Shaping a minibinder against the ribonuclease VapC

A histidine near the end of a helix is the landmark of this site on the ribonuclease VapC, from Bacteria candidate phyla. Its ring can both form hydrogen bonds and offer a flat surface to neighbouring side chains. Around it lie a partly hydrophobic helical face and loops bearing arginines. All structures and binding outcomes described here come from computation, not experiment.

The target sequence: MACAGPMSRILVDSSIWIEFFRRPSAPVSLVLDGLLAHRLVCTTGVIKGEVVPGARTPKDFRRLKRLFDALPLAPERDGFWTHVTRFQYRLRRNGILDIGIPDLMVATVAIQNRKTLFSADEDFPRMAPFIPLRLFTP

The starting minibinder, 90 residues long: DIKRLLKALARDPKNERIKRRLERAVVRALRRQGYDPKNIKSAFTIRDGKPAFSIVFNDGDTDYLVVVILNDDDELVVEVYPIEAAEPRR

The predicted pose of the binder on its target:
Amino acid sequence: MACAGPMSRILVDSSIWIEFFRRPSAPVSLVLDGLLAHRLVCTTGVIKGEVVPGARTPKDFRRLKRLFDALPLAPERDGFWTHVTRFQYRLRRNGILDIGIPDLMVATVAIQNRKTLFSADEDFPRMAPFIPLRLFTP
Amino acid sequence: DIKRLLKALARDPKNERIKRRLERAVVRALRRQGYDPKNIKSAFTIRDGKPAFSIVFNDGDTDYLVVVILNDDDELVVEVYPIEAAEPRR
Repeated sequence: MACAGPMSRILVDSSIWIEFFRRPSAPVSLVLDGLLAHRLVCTTGVIKGEVVPGARTPKDFRRLKRLFDALPLAPERDGFWTHVTRFQYRLRRNGILDIGIPDLMVATVAIQNRKTLFSADEDFPRMAPFIPLRLFTP
Repeated sequence: DIKRLLKALARDPKNERIKRRLERAVVRALRRQGYDPKNIKSAFTIRDGKPAFSIVFNDGDTDYLVVVILNDDDELVVEVYPIEAAEPRR
């Protein structure tokens, strides 16, 4: 499994992928298309697990699986769950009580792999003051 | 002129001459805005009938993504997005 290299700087979460498939001509989707065309996009297991099962037919499932299997992977690195638990604790101590584990796993992958996260989910800006998460905000 | 070239490329997407002319026109516009683009790479796509042209370039310590599109009113939009380096500062 190929690790994400220095060019694949942008980790794109499920909220952007869903918009990309629903409205491919929307401005945010055209930004993603540019990032893809320049090989700037990576993914991770949580995002694959959220997006690929949304396929409505076996044909669409194979198409989505092929798309995501071709993307560079940002892996969970050493101490991943220690970081997830520490970040969740820090968020809770600062009054952020409603972040689900999947979103925190995505944020942790981005942090561990020094990737910038592209998302439409408002939870991530709420995390960024308290954990070293960087956001791509077009 | 960028708009005319973008539309021309949309009609003939594999035309490398038009693509290079569009790239040069966008780079000139970036220079007028104070950028000094290096290591320029460009790409063209069509999504749902809408053309999109993009450039990645380096200027100093920062890489940039430029997206060149037509909005719903058929107006040219050029947006420049900084791409942060993978390595954090000490």

The binder presents a four-stranded sheet to the target. Binder S54 hydrogen-bonds to that histidine, H38, while binder R47 pairs with target D33. Binder L65, V67, I69 and Y81 cover a hydrophobic patch that includes target L30, V31, L35 and F136. Each step modifies the running best and is compared with it.

1. With A52V, the binder is predicted to bind more tightly, and the change joins the running best. On the second strand, alanine only grazes target L30, and valine grazes D33 as well. Nearby, binder R47 trades its salt bridge with D33 for a hydrogen bond to the target's F20 backbone, and binder D48 settles against target P24. The larger side chain may help by reseating its neighbours, since its own contacts remain light.

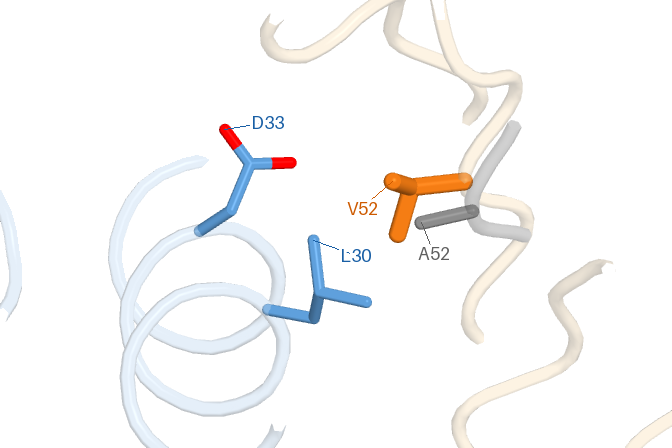
A52V near target L30 and D33, with the old side chain in gray, the new one in orange and target residues in blue. In every panel, a dashed line is a polar contact in that particular model; the text goes by what most predictions agree on, which may be fewer bonds.

2. P88D leaves predicted binding essentially unchanged and is not kept. Neither proline nor aspartate makes a lasting contact from this position in the binder's tail, so the added charge appears to have no partner.

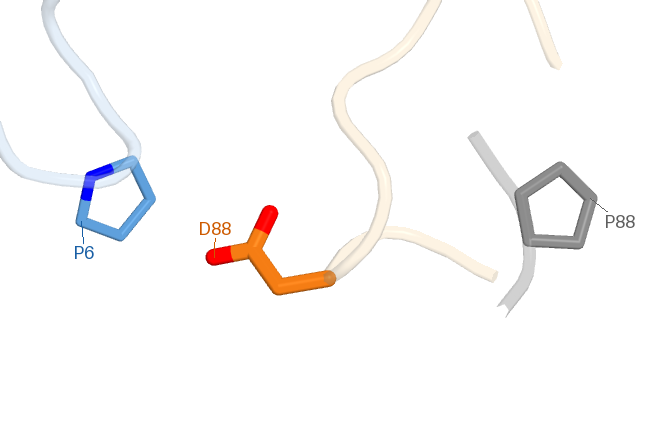
P88D near target P6, with the old binder superposed on the new pose.

3. Combining K50F and S54A on the second strand gives a design that underperforms severely in silico. Phenylalanine rests against target S25 as lysine did. Alanine keeps the backbone hydrogen bond to target H38 and touches G34, but lacks the hydroxyl for serine's side-chain bond to H38. Binder T45 also loses its hydrogen bond to target D33. The missing hydroxyl is a plausible cause, though the two changes cannot be separated, and both are dropped.

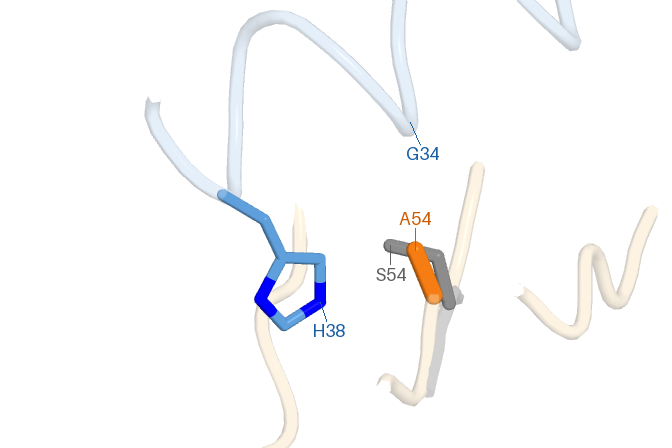
S54A beside target G34 and H38.

4. E84S performs about as well as the running best in silico and is set aside. In the loop after the last strand, glutamate makes a backbone hydrogen bond to target R9 and a salt bridge with target R134. Serine gives up R134 but forms a hydrogen bond to R9, which suggests that the salt bridge is dispensable.

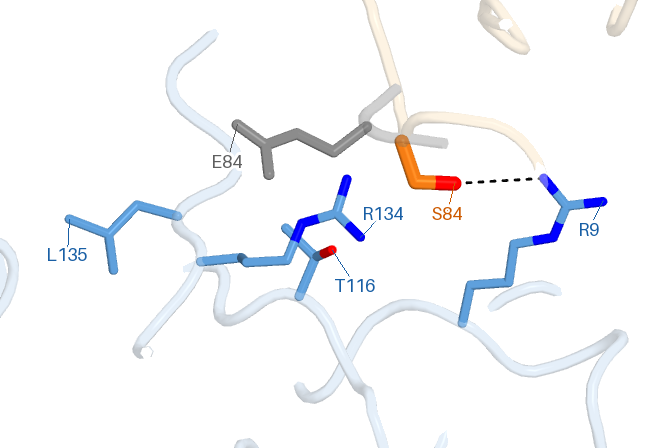
E84S among target R9, T116, R134 and L135.

5. The pair V67A and E87Y is predicted to bind far more weakly and is discarded. On the third strand, valine lightly touches target L30 and V31, whereas alanine reaches neither. In the tail, tyrosine loses glutamate's faint contact with target R134. Binder R47 also loses its hydrogen bonds to the backbone of target F20 and P24. A gap over the hydrophobic patch may contribute, but such light contacts do not fully explain so large a drop.

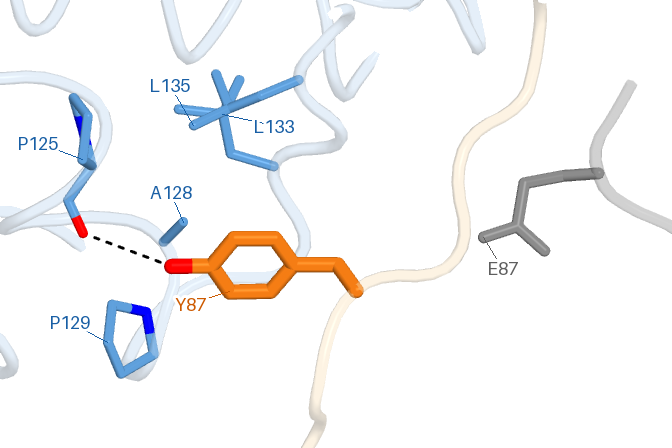
E87Y with target P125, A128, P129, L133 and L135, the old binder superposed on the new pose.

6. Together, K41N, D48I and I55S underperform in silico, and none is retained. Binder positions 41 and 55 only skim target H38, before and after. Isoleucine at loop position 48 still meets target P24 but cannot make aspartate's hydrogen bond to S25, and binder R47 loses its bond to the P24 backbone. Serine is also a poorer strand former than isoleucine, so the cost could lie within the binder's sheet. The cause remains unresolved.

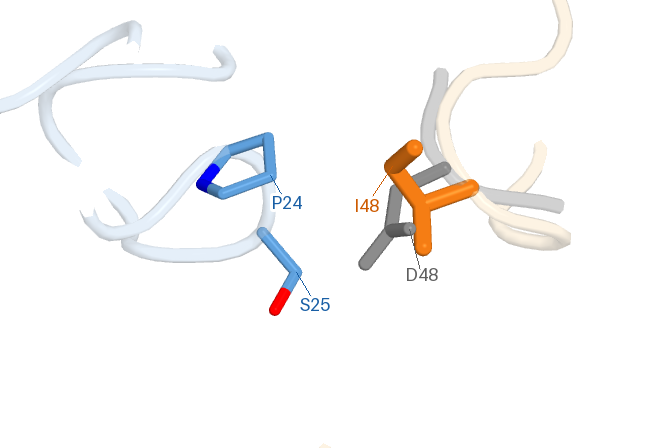
D48I beside target P24 and S25.

7. E84Q with A86V makes no appreciable difference to predicted binding, so the running best stands. Glutamine keeps the backbone bond to target R9 and still lies against R134, though without a salt bridge. Valine, like alanine, just brushes R9. Again, the charge at binder position 84 seems optional.

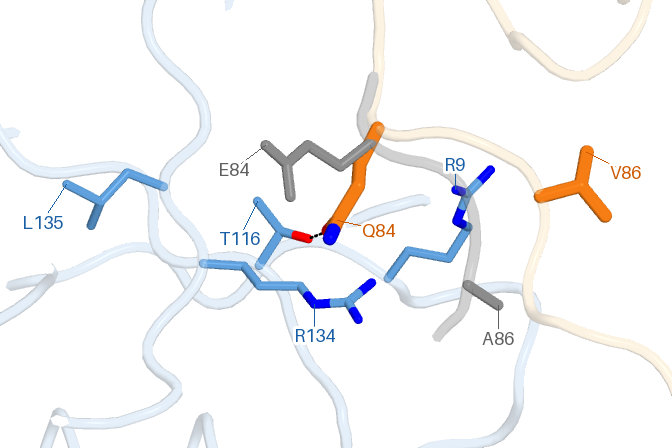
E84Q and A86V with target R9, T116, R134 and L135.

8. The design carrying R47H and I69F outperforms the running best in silico and replaces it. On the first strand, histidine retains arginine's contacts with target F20, P24 and D33 and the hydrogen bond to the P24 backbone. It gives up L30 and the bond to F20, but adds a hydrogen bond to D33. On the third strand, phenylalanine takes over isoleucine's contact with target L30. Either the new polar bond or broader cover of the leucine could account for the gain.

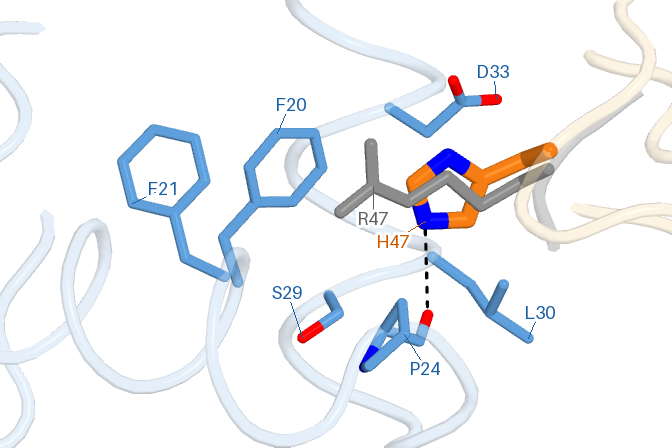
R47H among target F20, F21, P24, S29, L30 and D33.

9. K41E, L65F and P88D together are predicted to bind more tightly, and all three are carried forward. On the third strand, leucine contacts target V31, G34 and L35. Phenylalanine leaves V31, keeps the other two and reaches H38 and F136, so its ring links the helix to the target's C-terminal loop. Glutamate at 41 skims H38 as lysine did, while aspartate at 88 exchanges proline's contact with target R134 for a faint one with P6. Since P88D alone was neutral in step 2, L65F is the likeliest contributor, although it is not isolated.

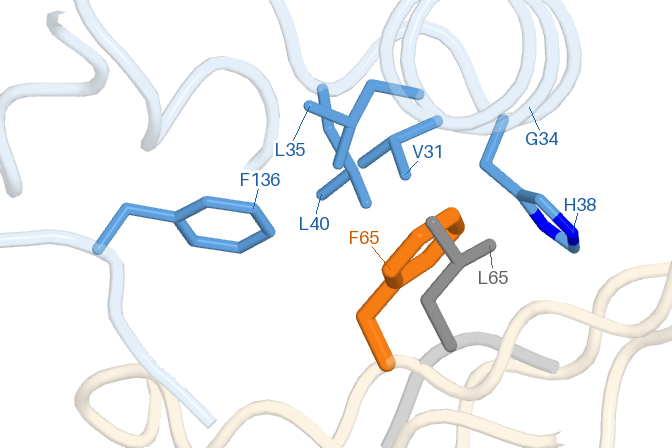
L65F among target V31, G34, L35, H38, L40 and F136.

10. With S54I and F65I, the design underperforms drastically in silico and is abandoned. The model cannot place this binder reliably, so its new contacts are unknown. Isoleucine lacks both the hydroxyl with which S54 bonds to target H38 and the ring with which F65 spans G34, L35, H38 and F136. Disturbing two partners of H38 at once may explain the result, without showing which matters more.

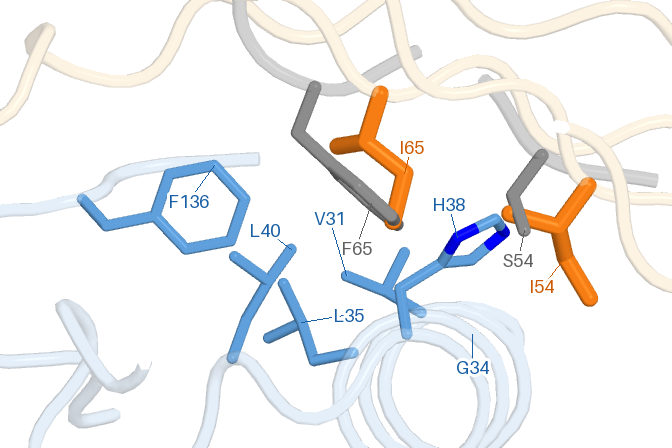
F65I and S54I with target V31, G34, L35, H38, L40 and F136.

11. V80S has no clear effect on predicted binding and is not adopted. Valine and serine alike make only glancing contact with target P138 from the fourth strand, so polarity here seems to matter little to the interface.

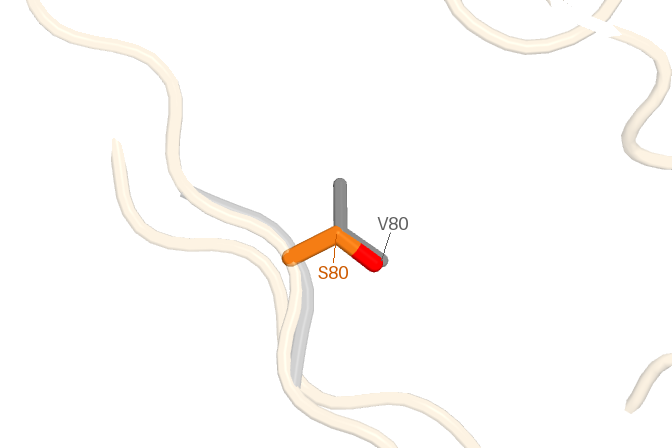
V80S, with no target residue close enough to be drawn.

12. V80A, Y81F and P82A, all on the fourth strand, jointly match the running best in silico and are left behind. Phenylalanine preserves tyrosine's contacts with target V31, F136, T137 and P138, implying that the ring matters more than its hydroxyl. The flanking positions stay at the fringe of the target's C-terminus.

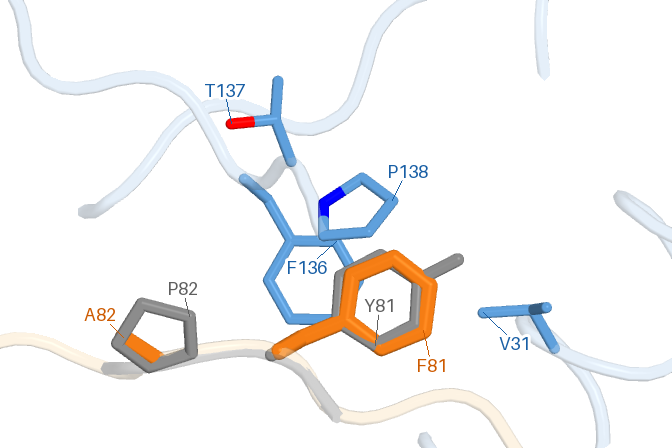
Y81F and P82A beside target V31, F136, T137 and P138.

13. Predicted binding holds steady with V56F and F69Y, and neither is kept. At position 56 on the second strand, valine's contact with target H38 gives way to phenylalanine's with L40. Tyrosine at 69 covers target P27 and L30 just as phenylalanine does. Both positions appear to have room for extra bulk.

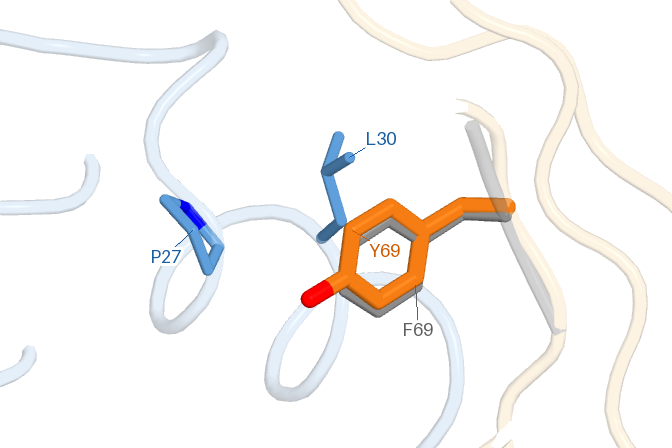
F69Y against target P27 and L30.

14. H47R with R89S comes out level in silico, leaving the running best in place. Arginine covers the same target residues as histidine, swapping the hydrogen bond to D33 for one to the F20 backbone. Serine in the tail removes a positive charge close to target R9 and makes no stable contact. Unless these effects cancel, either residue serves at 47, which points tentatively to I69F as the source of the gain in step 8.

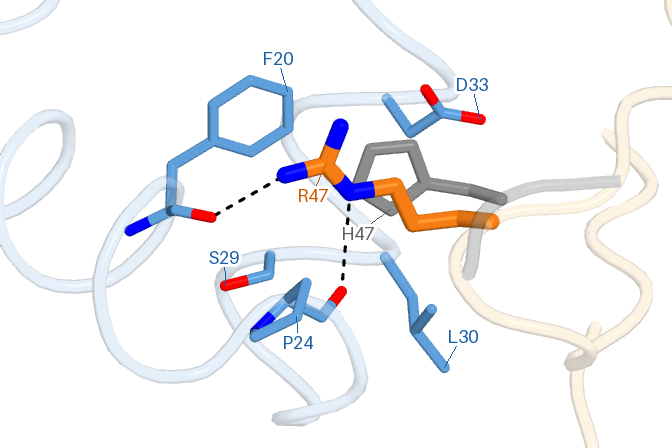
H47R among target F20, P24, S29, L30 and D33.

15. F69R and V80M are predicted to bind about as tightly as the running best and are not taken up. Arginine lies across target P27 and L30, presumably using the hydrocarbon part of its side chain, while binder V67 loses contact with target V31. Methionine remains marginal to P138. Position 69 thus seems to need reach more than aromaticity.

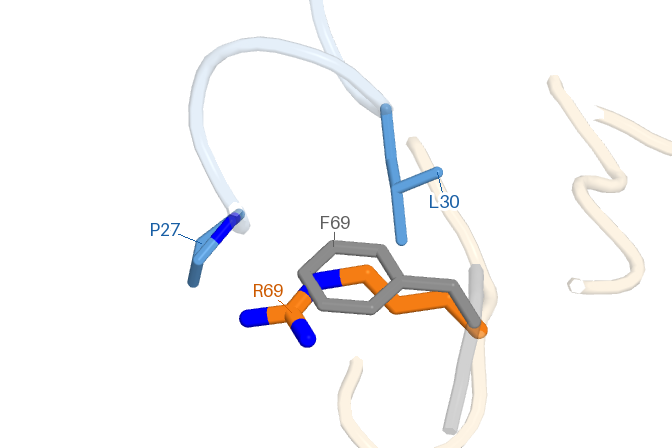
F69R against target P27 and L30.

16. A86V, now on its own, is neutral in silico and is passed over. Alanine grazes target P6 and R9, while valine presses more fully against R9. Added contact with this flexible, charged side chain apparently brings little.

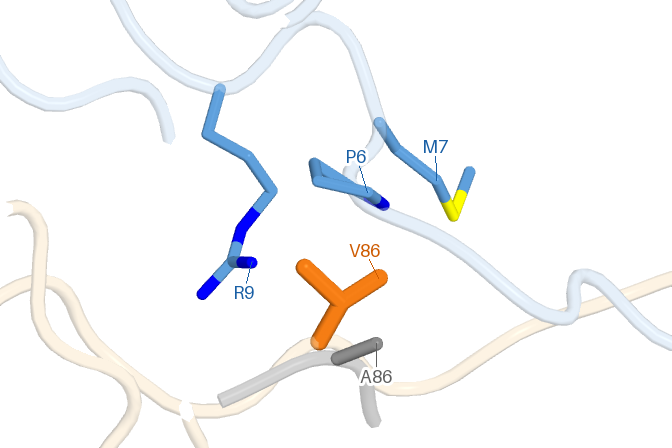
A86V near target P6, M7 and R9.

17. The combination of D48G, I55L and P82V leaves predicted binding much as it was and is not retained. Glycine loses the hydrogen bond to target S25, and binder H47 loses its bond to the target's P24 backbone. Leucine and valine only skim target H38 and F136, respectively. Both hydrogen bonds also vanished in step 6, so their loss alone is unlikely to explain that decline.

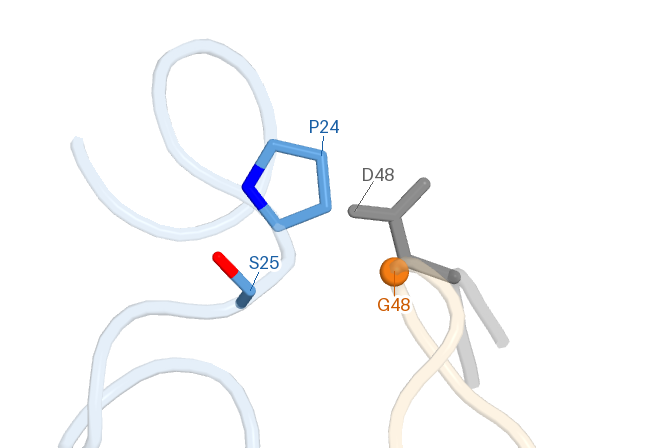
D48G beside target P24 and S25.

18. S42A, E84L and A86E together neither outperform nor underperform in silico, and the running best is unchanged. Position 42 on the first strand stays in slight contact with target H38. Leucine at 84 keeps the backbone bond to target R9 but forfeits the salt bridge with R134. Glutamate at 86 gains a salt bridge with R9 and touches target R114. Exchanging one peripheral ion pair for another seems to yield no net benefit.

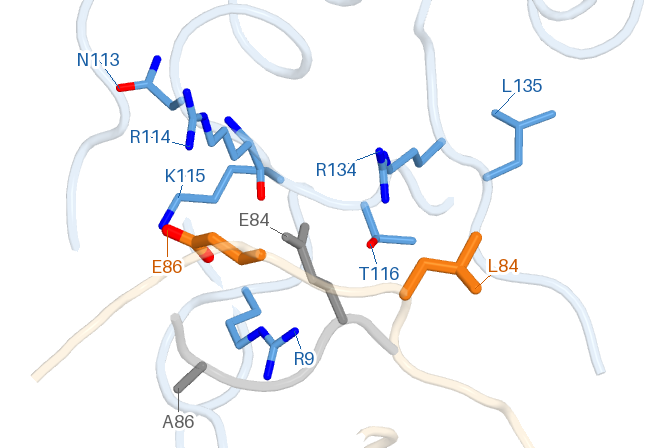
E84L and A86E with target R9, N113, R114, K115, T116, R134 and L135.

The best design overall is that of step 9, carrying K41E, R47H, A52V, L65F, I69F and P88D. It is predicted to bind far more tightly than the starting design, and its interface is modelled with confidence.

Its sequence: DIKRLLKALARDPKNERIKRRLERAVVRALRRQGYDPKNIESAFTIHDGKPVFSIVFNDGDTDYFVVVFLNDDDELVVEVYPIEAAEDRR

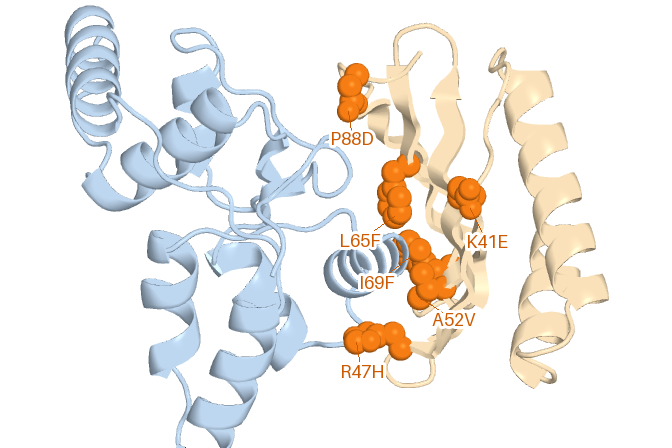
The final complex, with the target in pale blue, the binder in pale orange and side chains that differ from the start as orange spheres.

The predictions favor a sheet that covers the target's hydrophobic helical face while keeping its polar contacts with H38 and D33. On the binder, that means serine at 54 for H38, phenylalanine at 65 to span L35, H38 and F136, and valine at 52 and 67 beside L30 and V31. Position 69 suits a large side chain over P27 and L30, whether phenylalanine, tyrosine or arginine. Position 81 accepts tyrosine or phenylalanine against the target's C-terminus, and position 47 accepts histidine or arginine among F20, P24 and D33. Only the preference for valine at 52 rests on an isolated gain.

The changes to avoid are those that remove the hydroxyl at 54 or shrink the side chains at 65 and 67, each of which accompanies a large predicted loss, though always alongside another change. Binder positions 80, 82, 84 and 86 tolerate varied chemistry, and the predictions give little reason to pursue salt bridges with the target's outlying arginines.